Client: A glutamate stands out on one strand of this target, just past a proline-glycine loop. The protein is an ACT domain-containing protein from Duganella, possibly just one domain of it, and my binder is a nanobody.

Target sequence: MKPTEKSYRFCLEPDAPIATLEQVLAIVRRLDLDLQALRTTATPGGVEVLLRLASMEPEPLTLCRMRLHNLVGVLPIRESQV

Starting nanobody: QVQLAESGGGLVQPGGSLRLSCSASGGTDDIYLMGWYRQAPGKQRELVASILISPSGSTNYADSVKGRFTISRDNVEKRVYLEMNNLKPEDTAVYYCNARAVGTEYWGQGTQVTVSS

Folding the sequences together gives this model.
Amino acid sequence: MKPTEKSYRFCLEPDAPIATLEQVLAIVRRLDLDLQALRTTATPGGVEVLLRLASMEPEPLTLCRMRLHNLVGVLPIRESQV
Amino acid sequence: QVQLAESGGGLVQPGGSLRLSCSASGGTDDIYLMGWYRQAPGKQRELVASILISPSGSTNYADSVKGRFTISRDNVEKRVYLEMNNLKPEDTAVYYCNARAVGTEYWGQGTQVTVSS
């Protein structure tokens, strides 16, 4: 049995990117997801994030996407399978 | 494929005004930032102004244009405007529309702005 991996790419608005990133990581922690990679890059429009997560079950990844989408300060998310 | 179409450049005397327009078409749903860069001959391309495509609509301006230039957007279409007032010879450059999605930038072909007596 292999874990499922997902890659999420999105931008954090520049007003409070660290506070927003804390909320992102809290979601990851509460869903007990396995953090494979986190990369941030400063841009003129905010902070771009690459977030790679793994789970033995698909449901926590689906919940994570939904909760990230609902965060204030998280701009549209591009998802891909790893 | 996103395509950017610019208009509004030209020749103007110092102290004059111009309005640039840029429209984005194609797969534009994940564009989060639009704006304008400029490049004078022999110089590097520099940010002029940008605006978030989000409810906040936050703007950013180069120090050299603050108080003279205004960026705005049309909420119905993916279109941004740059109102340029009190133009100076140092504003002479090719102005490029730019749009950003995560990991991808799109550029217009540029429109010449020339400020000369």

Consultant: That glutamate is the target's E48, with each chain numbered sequentially and no antibody scheme applied. The structures here are computed, and every statement about binding is inferred from them without any measurement.

Client: What happens with R to I at position 100, in the nanobody's CDR3?

Consultant: The starting nanobody has no reliable placement on the target, so R100 has no known partners. The mutant is predicted to bind about as tightly, and its placement is just as uncertain. The starting design remains the parent sequence, the one each mutant is built on and compared with.

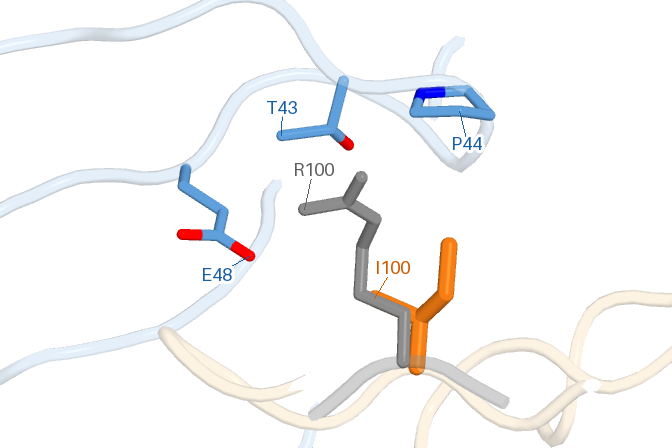
R to I at position 100 near target T43, P44 and E48, with the old side chain gray, the new one orange and target residues blue. Dashes in these pictures mark polar contacts in a single prediction; the description keeps to bonds found in a majority of the models.

Client: And Y to S at position 32, in CDR1?

Consultant: No contacts can be assigned to Y32 in this parent. With serine, the nanobody is predicted to bind more weakly. It still has no settled position, so I cannot tie the loss to an interaction.

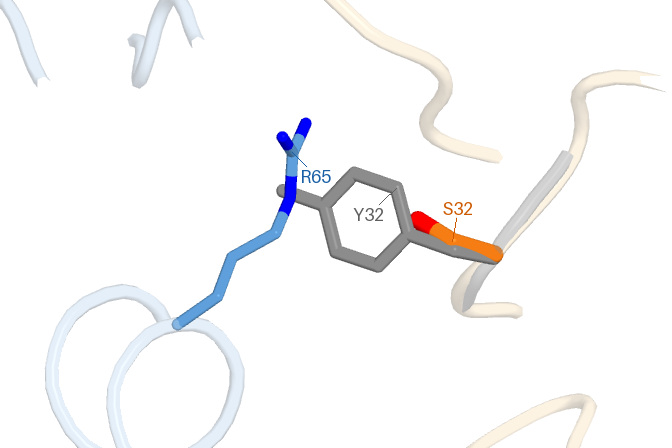
Y to S at position 32 near target R65, with the old binder laid onto the new pose.

Client: What about R to G at position 100?

Consultant: The arginine's partners are again unknown, and predicted binding is weaker. Glycine removes the side chain and may loosen the loop, but there is no trustworthy complex to check that against.

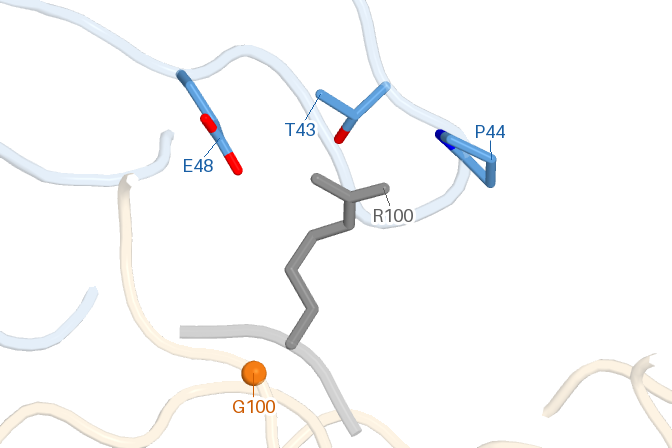
R to G at position 100, with target T43, P44 and E48.

Client: Further along CDR3, V to R at position 102?

Consultant: V102 has no established contacts. This mutant is predicted to bind more weakly, and the long, charged replacement finds no dependable partner either.

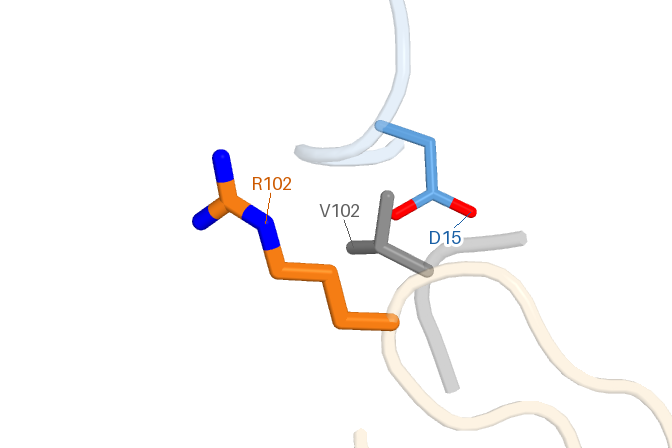
V to R at position 102 near target D15, with the old binder laid onto the new pose.

Client: In CDR2, S to D at position 56?

Consultant: What S56 touches is unresolved. The added negative charge comes with weaker predicted binding, and the docking is too uncertain to say why.

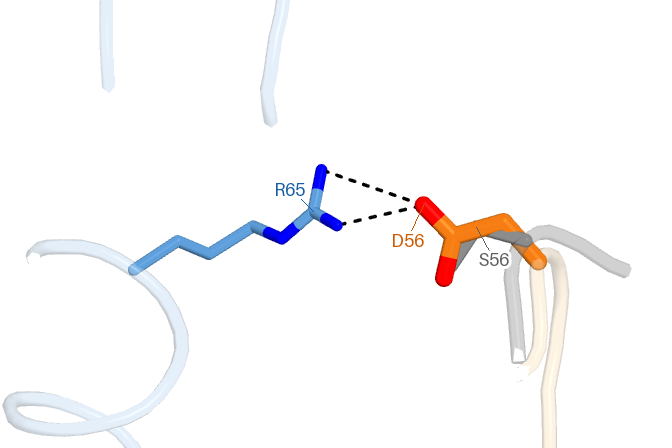
S to D at position 56 near target R65, with the old binder laid onto the new pose.

Client: How does Y to Q at position 32 fare?

Consultant: Y32 still lacks identifiable partners, and the mutant is predicted to bind more weakly. Glutamine keeps a polar tip without the ring, and yields no credible docking.

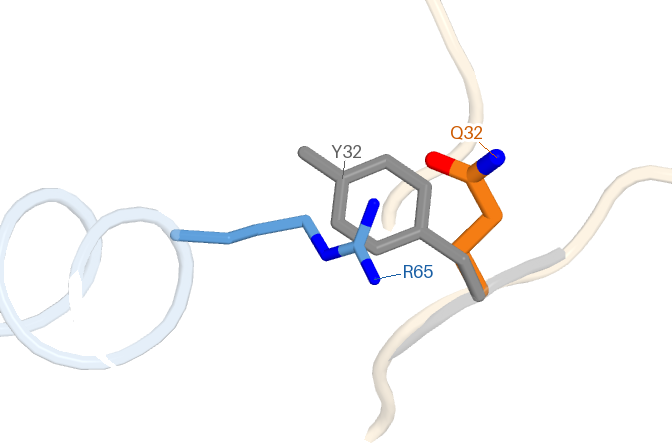
Y to Q at position 32 near target R65, with the old binder laid onto the new pose.

Client: Then Y to F at position 32, which keeps the ring?

Consultant: From the same unplaced tyrosine, predicted binding weakens here too. The mutant is also unplaced, though the result hints that the hydroxyl matters.

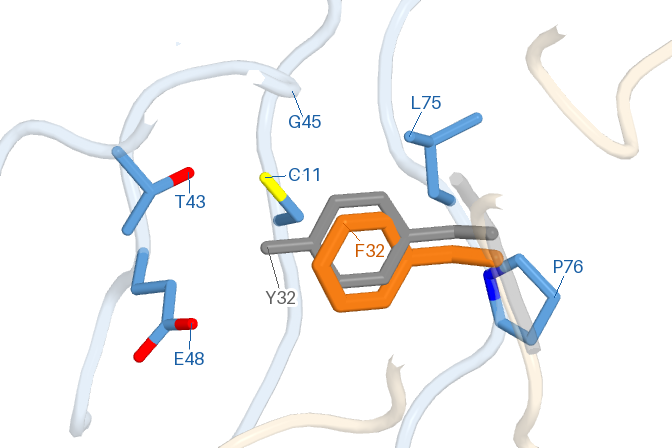
Y to F at position 32, with target C11, T43, G45, E48 and L75.

Client: What of G to N at position 103, in CDR3?

Consultant: G103 has no contacts I can trust. Asparagine is expected to bind more weakly, with no clear binding mode to explain it. The parent sequence is still the starting one.

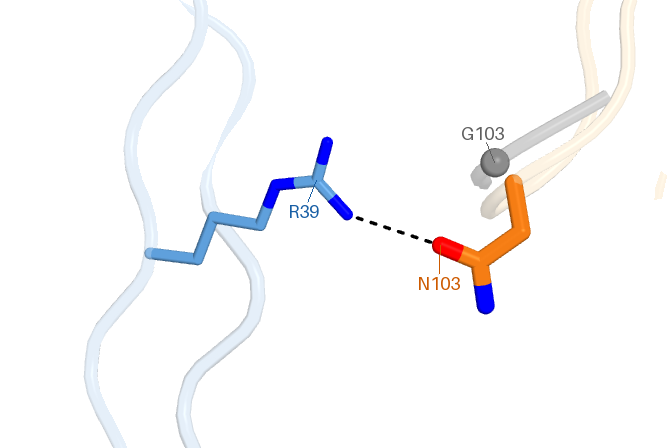
G to N at position 103 near target R39, with the old binder laid onto the new pose.

Client: And L to F at position 33, in CDR1?

Consultant: L33 has no assignable partners. This mutant is predicted to bind more tightly and becomes the parent sequence. The nanobody now takes a well-defined position, with F33 resting against the target's P44 and G45. A flat ring suits a proline and the exposed backbone of a glycine, which probably helps anchor the complex.

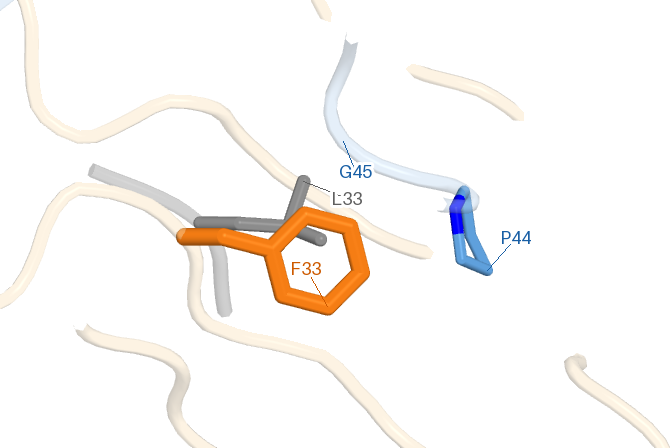
L to F at position 33, with target P44 and G45.

Client: On that parent, what does Y to R at position 32 do?

Consultant: Y32 now lies against the target's C11, G45, E48 and L75, and hydrogen bonds to T43 and E48. The mutant is predicted to bind far more weakly, and the defined placement disappears. Arginine might pair with a glutamate in principle, but it apparently cannot reproduce the fit of a ring with a polar tip.

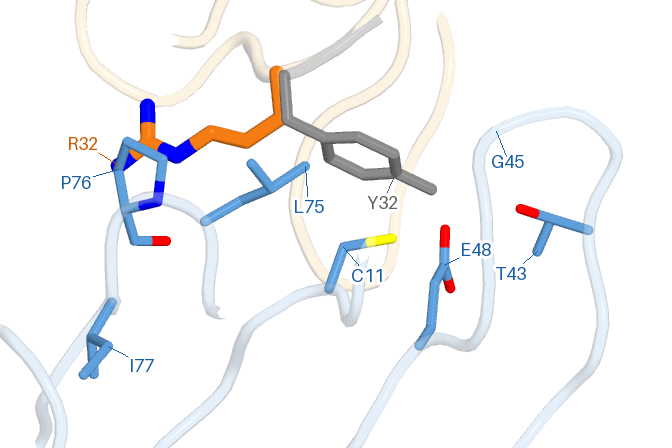
Y to R at position 32, laid onto the earlier design's pose, with target C11, T43, G45, E48 and L75.

Client: And Y to F at position 32, now alongside F33?

Consultant: The tyrosine starts with those same contacts. Predicted binding becomes far weaker, and the complex is no longer placed reliably. Only the hydroxyl is missing, so its hydrogen bonds to the target's T43 and E48 are likely to be central.

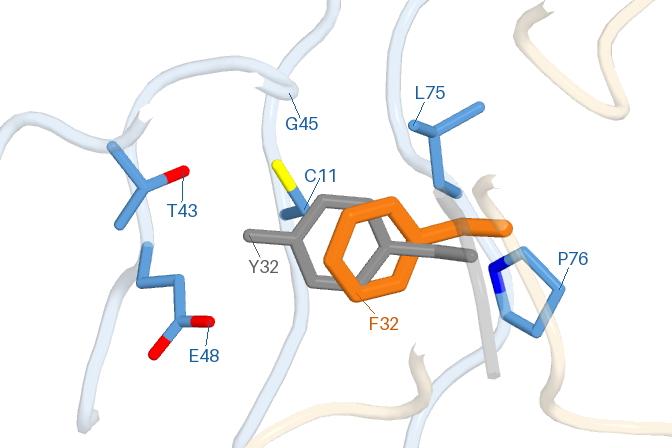
Y to F at position 32, with target C11, T43, G45, E48 and L75.

Client: What about L to R at position 52, in CDR2?

Consultant: L52 touches the target's E13 and G45. With arginine, the nanobody is predicted to bind far more weakly and loses its settled position. Despite the nearby glutamate, this spot seems to favor an uncharged, greasy side chain.

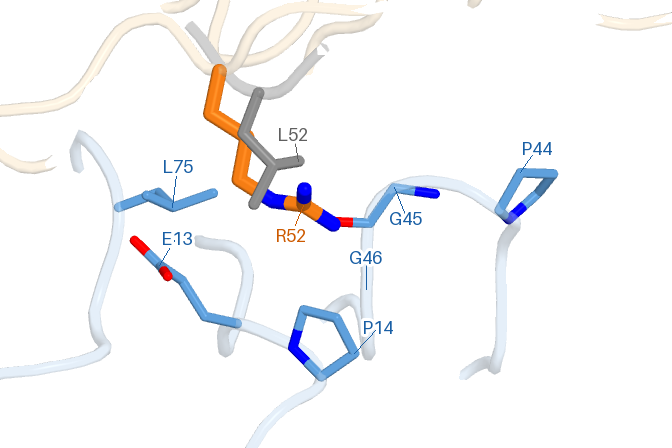
L to R at position 52, with target E13, P14, G45 and L75.

Client: V to Q at position 102?

Consultant: V102 sits against the target's strand residues R9, F10 and E48. Far weaker binding is predicted, again without a dependable docking. A polar amide is probably a poor substitute for a nonpolar group covering that surface.

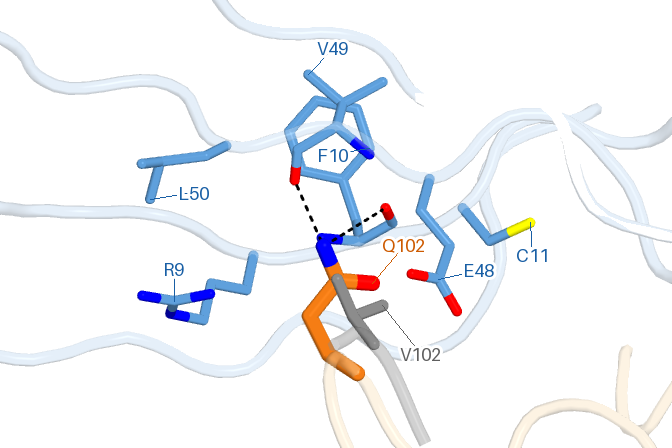
V to Q at position 102, with target R9, F10, E48, V49 and L50.

Client: How does R to G at position 100 behave on this parent?

Consultant: Here R100 leans on the target's T43. The mutant is predicted to bind far more weakly, and its placement becomes uncertain. Losing that contact, a floppier CDR3, or both could be responsible.

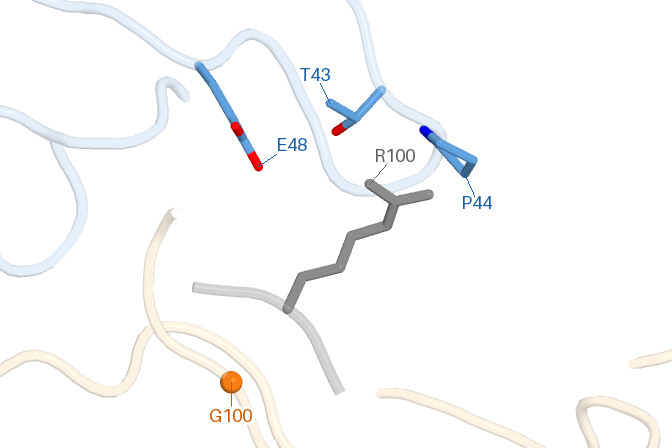
R to G at position 100, with target T43, P44 and E48.

Client: And V to W at position 102?

Consultant: The valine, as before, meets the target's R9, F10 and E48. Tryptophan is predicted to bind more tightly, so it joins F33 in the parent sequence. W102 keeps those contacts, reaches V49 and L50, and hydrogen bonds to the backbone of V49. The broad indole plausibly covers more of the strands while its NH supplies the bond.

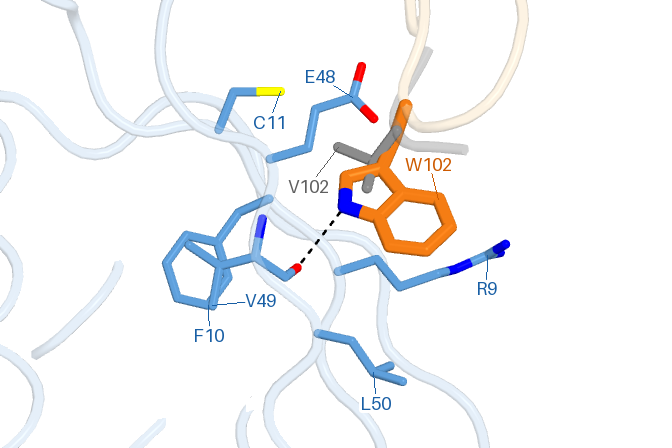
V to W at position 102, with target R9, F10, E48, V49 and L50.

Client: What does R to F at position 100 do?

Consultant: In this parent, R100 contacts the target's T43 and P44. The prediction is for far weaker binding. Yet F100 touches both residues too, and the nanobody's D30 gains a salt bridge to the target's R9. The contacts do not explain the loss.

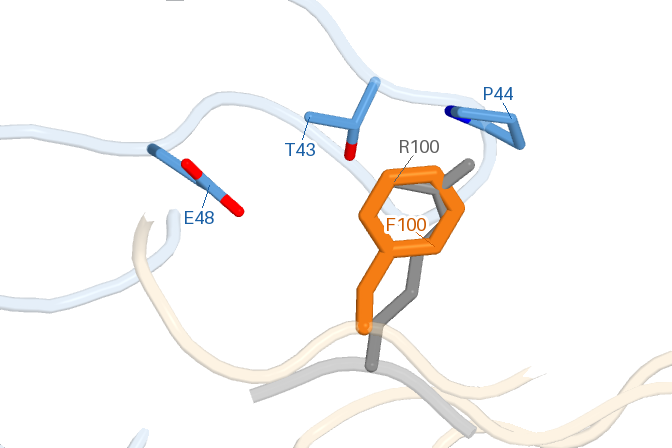
R to F at position 100, with target T43, P44 and E48.

Client: L to M at position 52?

Consultant: L52 now rests on the target's E13, P14 and G45. This mutant is predicted to bind far more tightly and becomes the parent sequence. M52 keeps P14 and G45 but leaves E13, while the nanobody's S56 gains a backbone hydrogen bond to E13. Flexible, unbranched methionine may let CDR2 settle closer while staying nonpolar, which arginine does not.

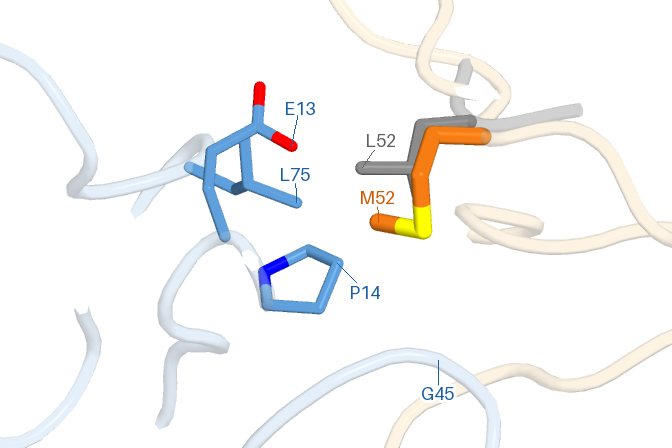
L to M at position 52, with target E13, P14, G45 and L75.

Client: And S to R at position 56?

Consultant: S56 hydrogen bonds to the target's E13, both through backbone and through its side chain. The mutant is predicted to bind far more weakly. R56 forms salt bridges with the target's E13 and D15, but the serine's bonds go, and the nanobody's S54 loses contact with the target's L75. Exposed charge pairs probably cannot repay a disturbed loop fit.

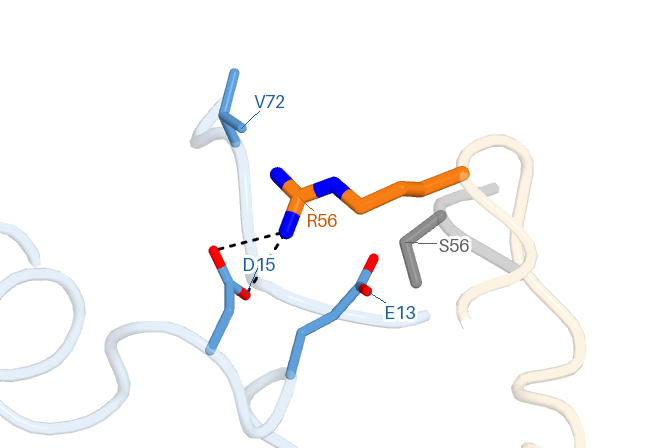
S to R at position 56, with target E13, D15 and V72.

Client: Which design comes out best overall?

Consultant: The one with L to F at position 33, V to W at position 102 and L to M at position 52. It is predicted to bind far more tightly than the start, with a confidently modelled interface.

Final nanobody: QVQLAESGGGLVQPGGSLRLSCSASGGTDDIYFMGWYRQAPGKQRELVASIMISPSGSTNYADSVKGRFTISRDNVEKRVYLEMNNLKPEDTAVYYCNARAWGTEYWGQGTQVTVSS

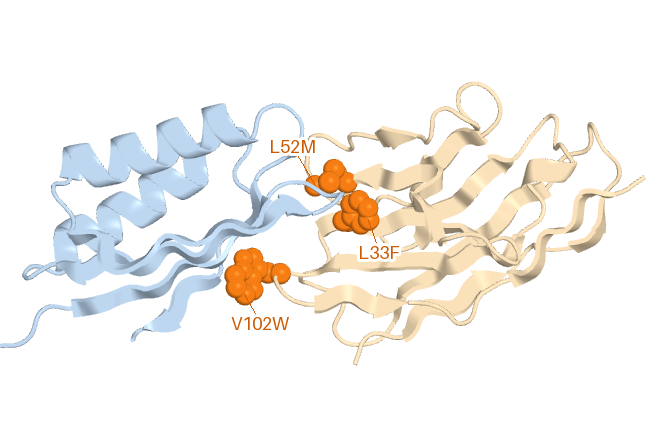
The whole final complex, with the target pale blue, the binder pale orange and the side chains that differ from the start as orange spheres.

Client: So what does this target want from a binder?

Consultant: The predictions favor aromatic and nonpolar side chains supported by well-placed hydrogen bonds. In CDR1, that means tyrosine at 32, bonding to the target's T43 and E48, and phenylalanine at 33 against P44 and G45. In CDR2, they favor methionine at 52 over the target's P14 and G45, and a small serine at 56 bonding to E13. In CDR3, they favor tryptophan at 102 across the strands, with arginine retained at 100 and glycine at 103, which makes a backbone hydrogen bond with the target's E48.

The nanobody's D30 also pairs with the target's R78, and its S54 meets E13 and L75, though no mutant tests either position. The predictions argue against removing the hydroxyl at 32, putting glutamine or arginine at 102, and using glycine or phenylalanine at 100. They also disfavor arginine at 32, 52 or 56, however inviting the target's nearby acidic residues look.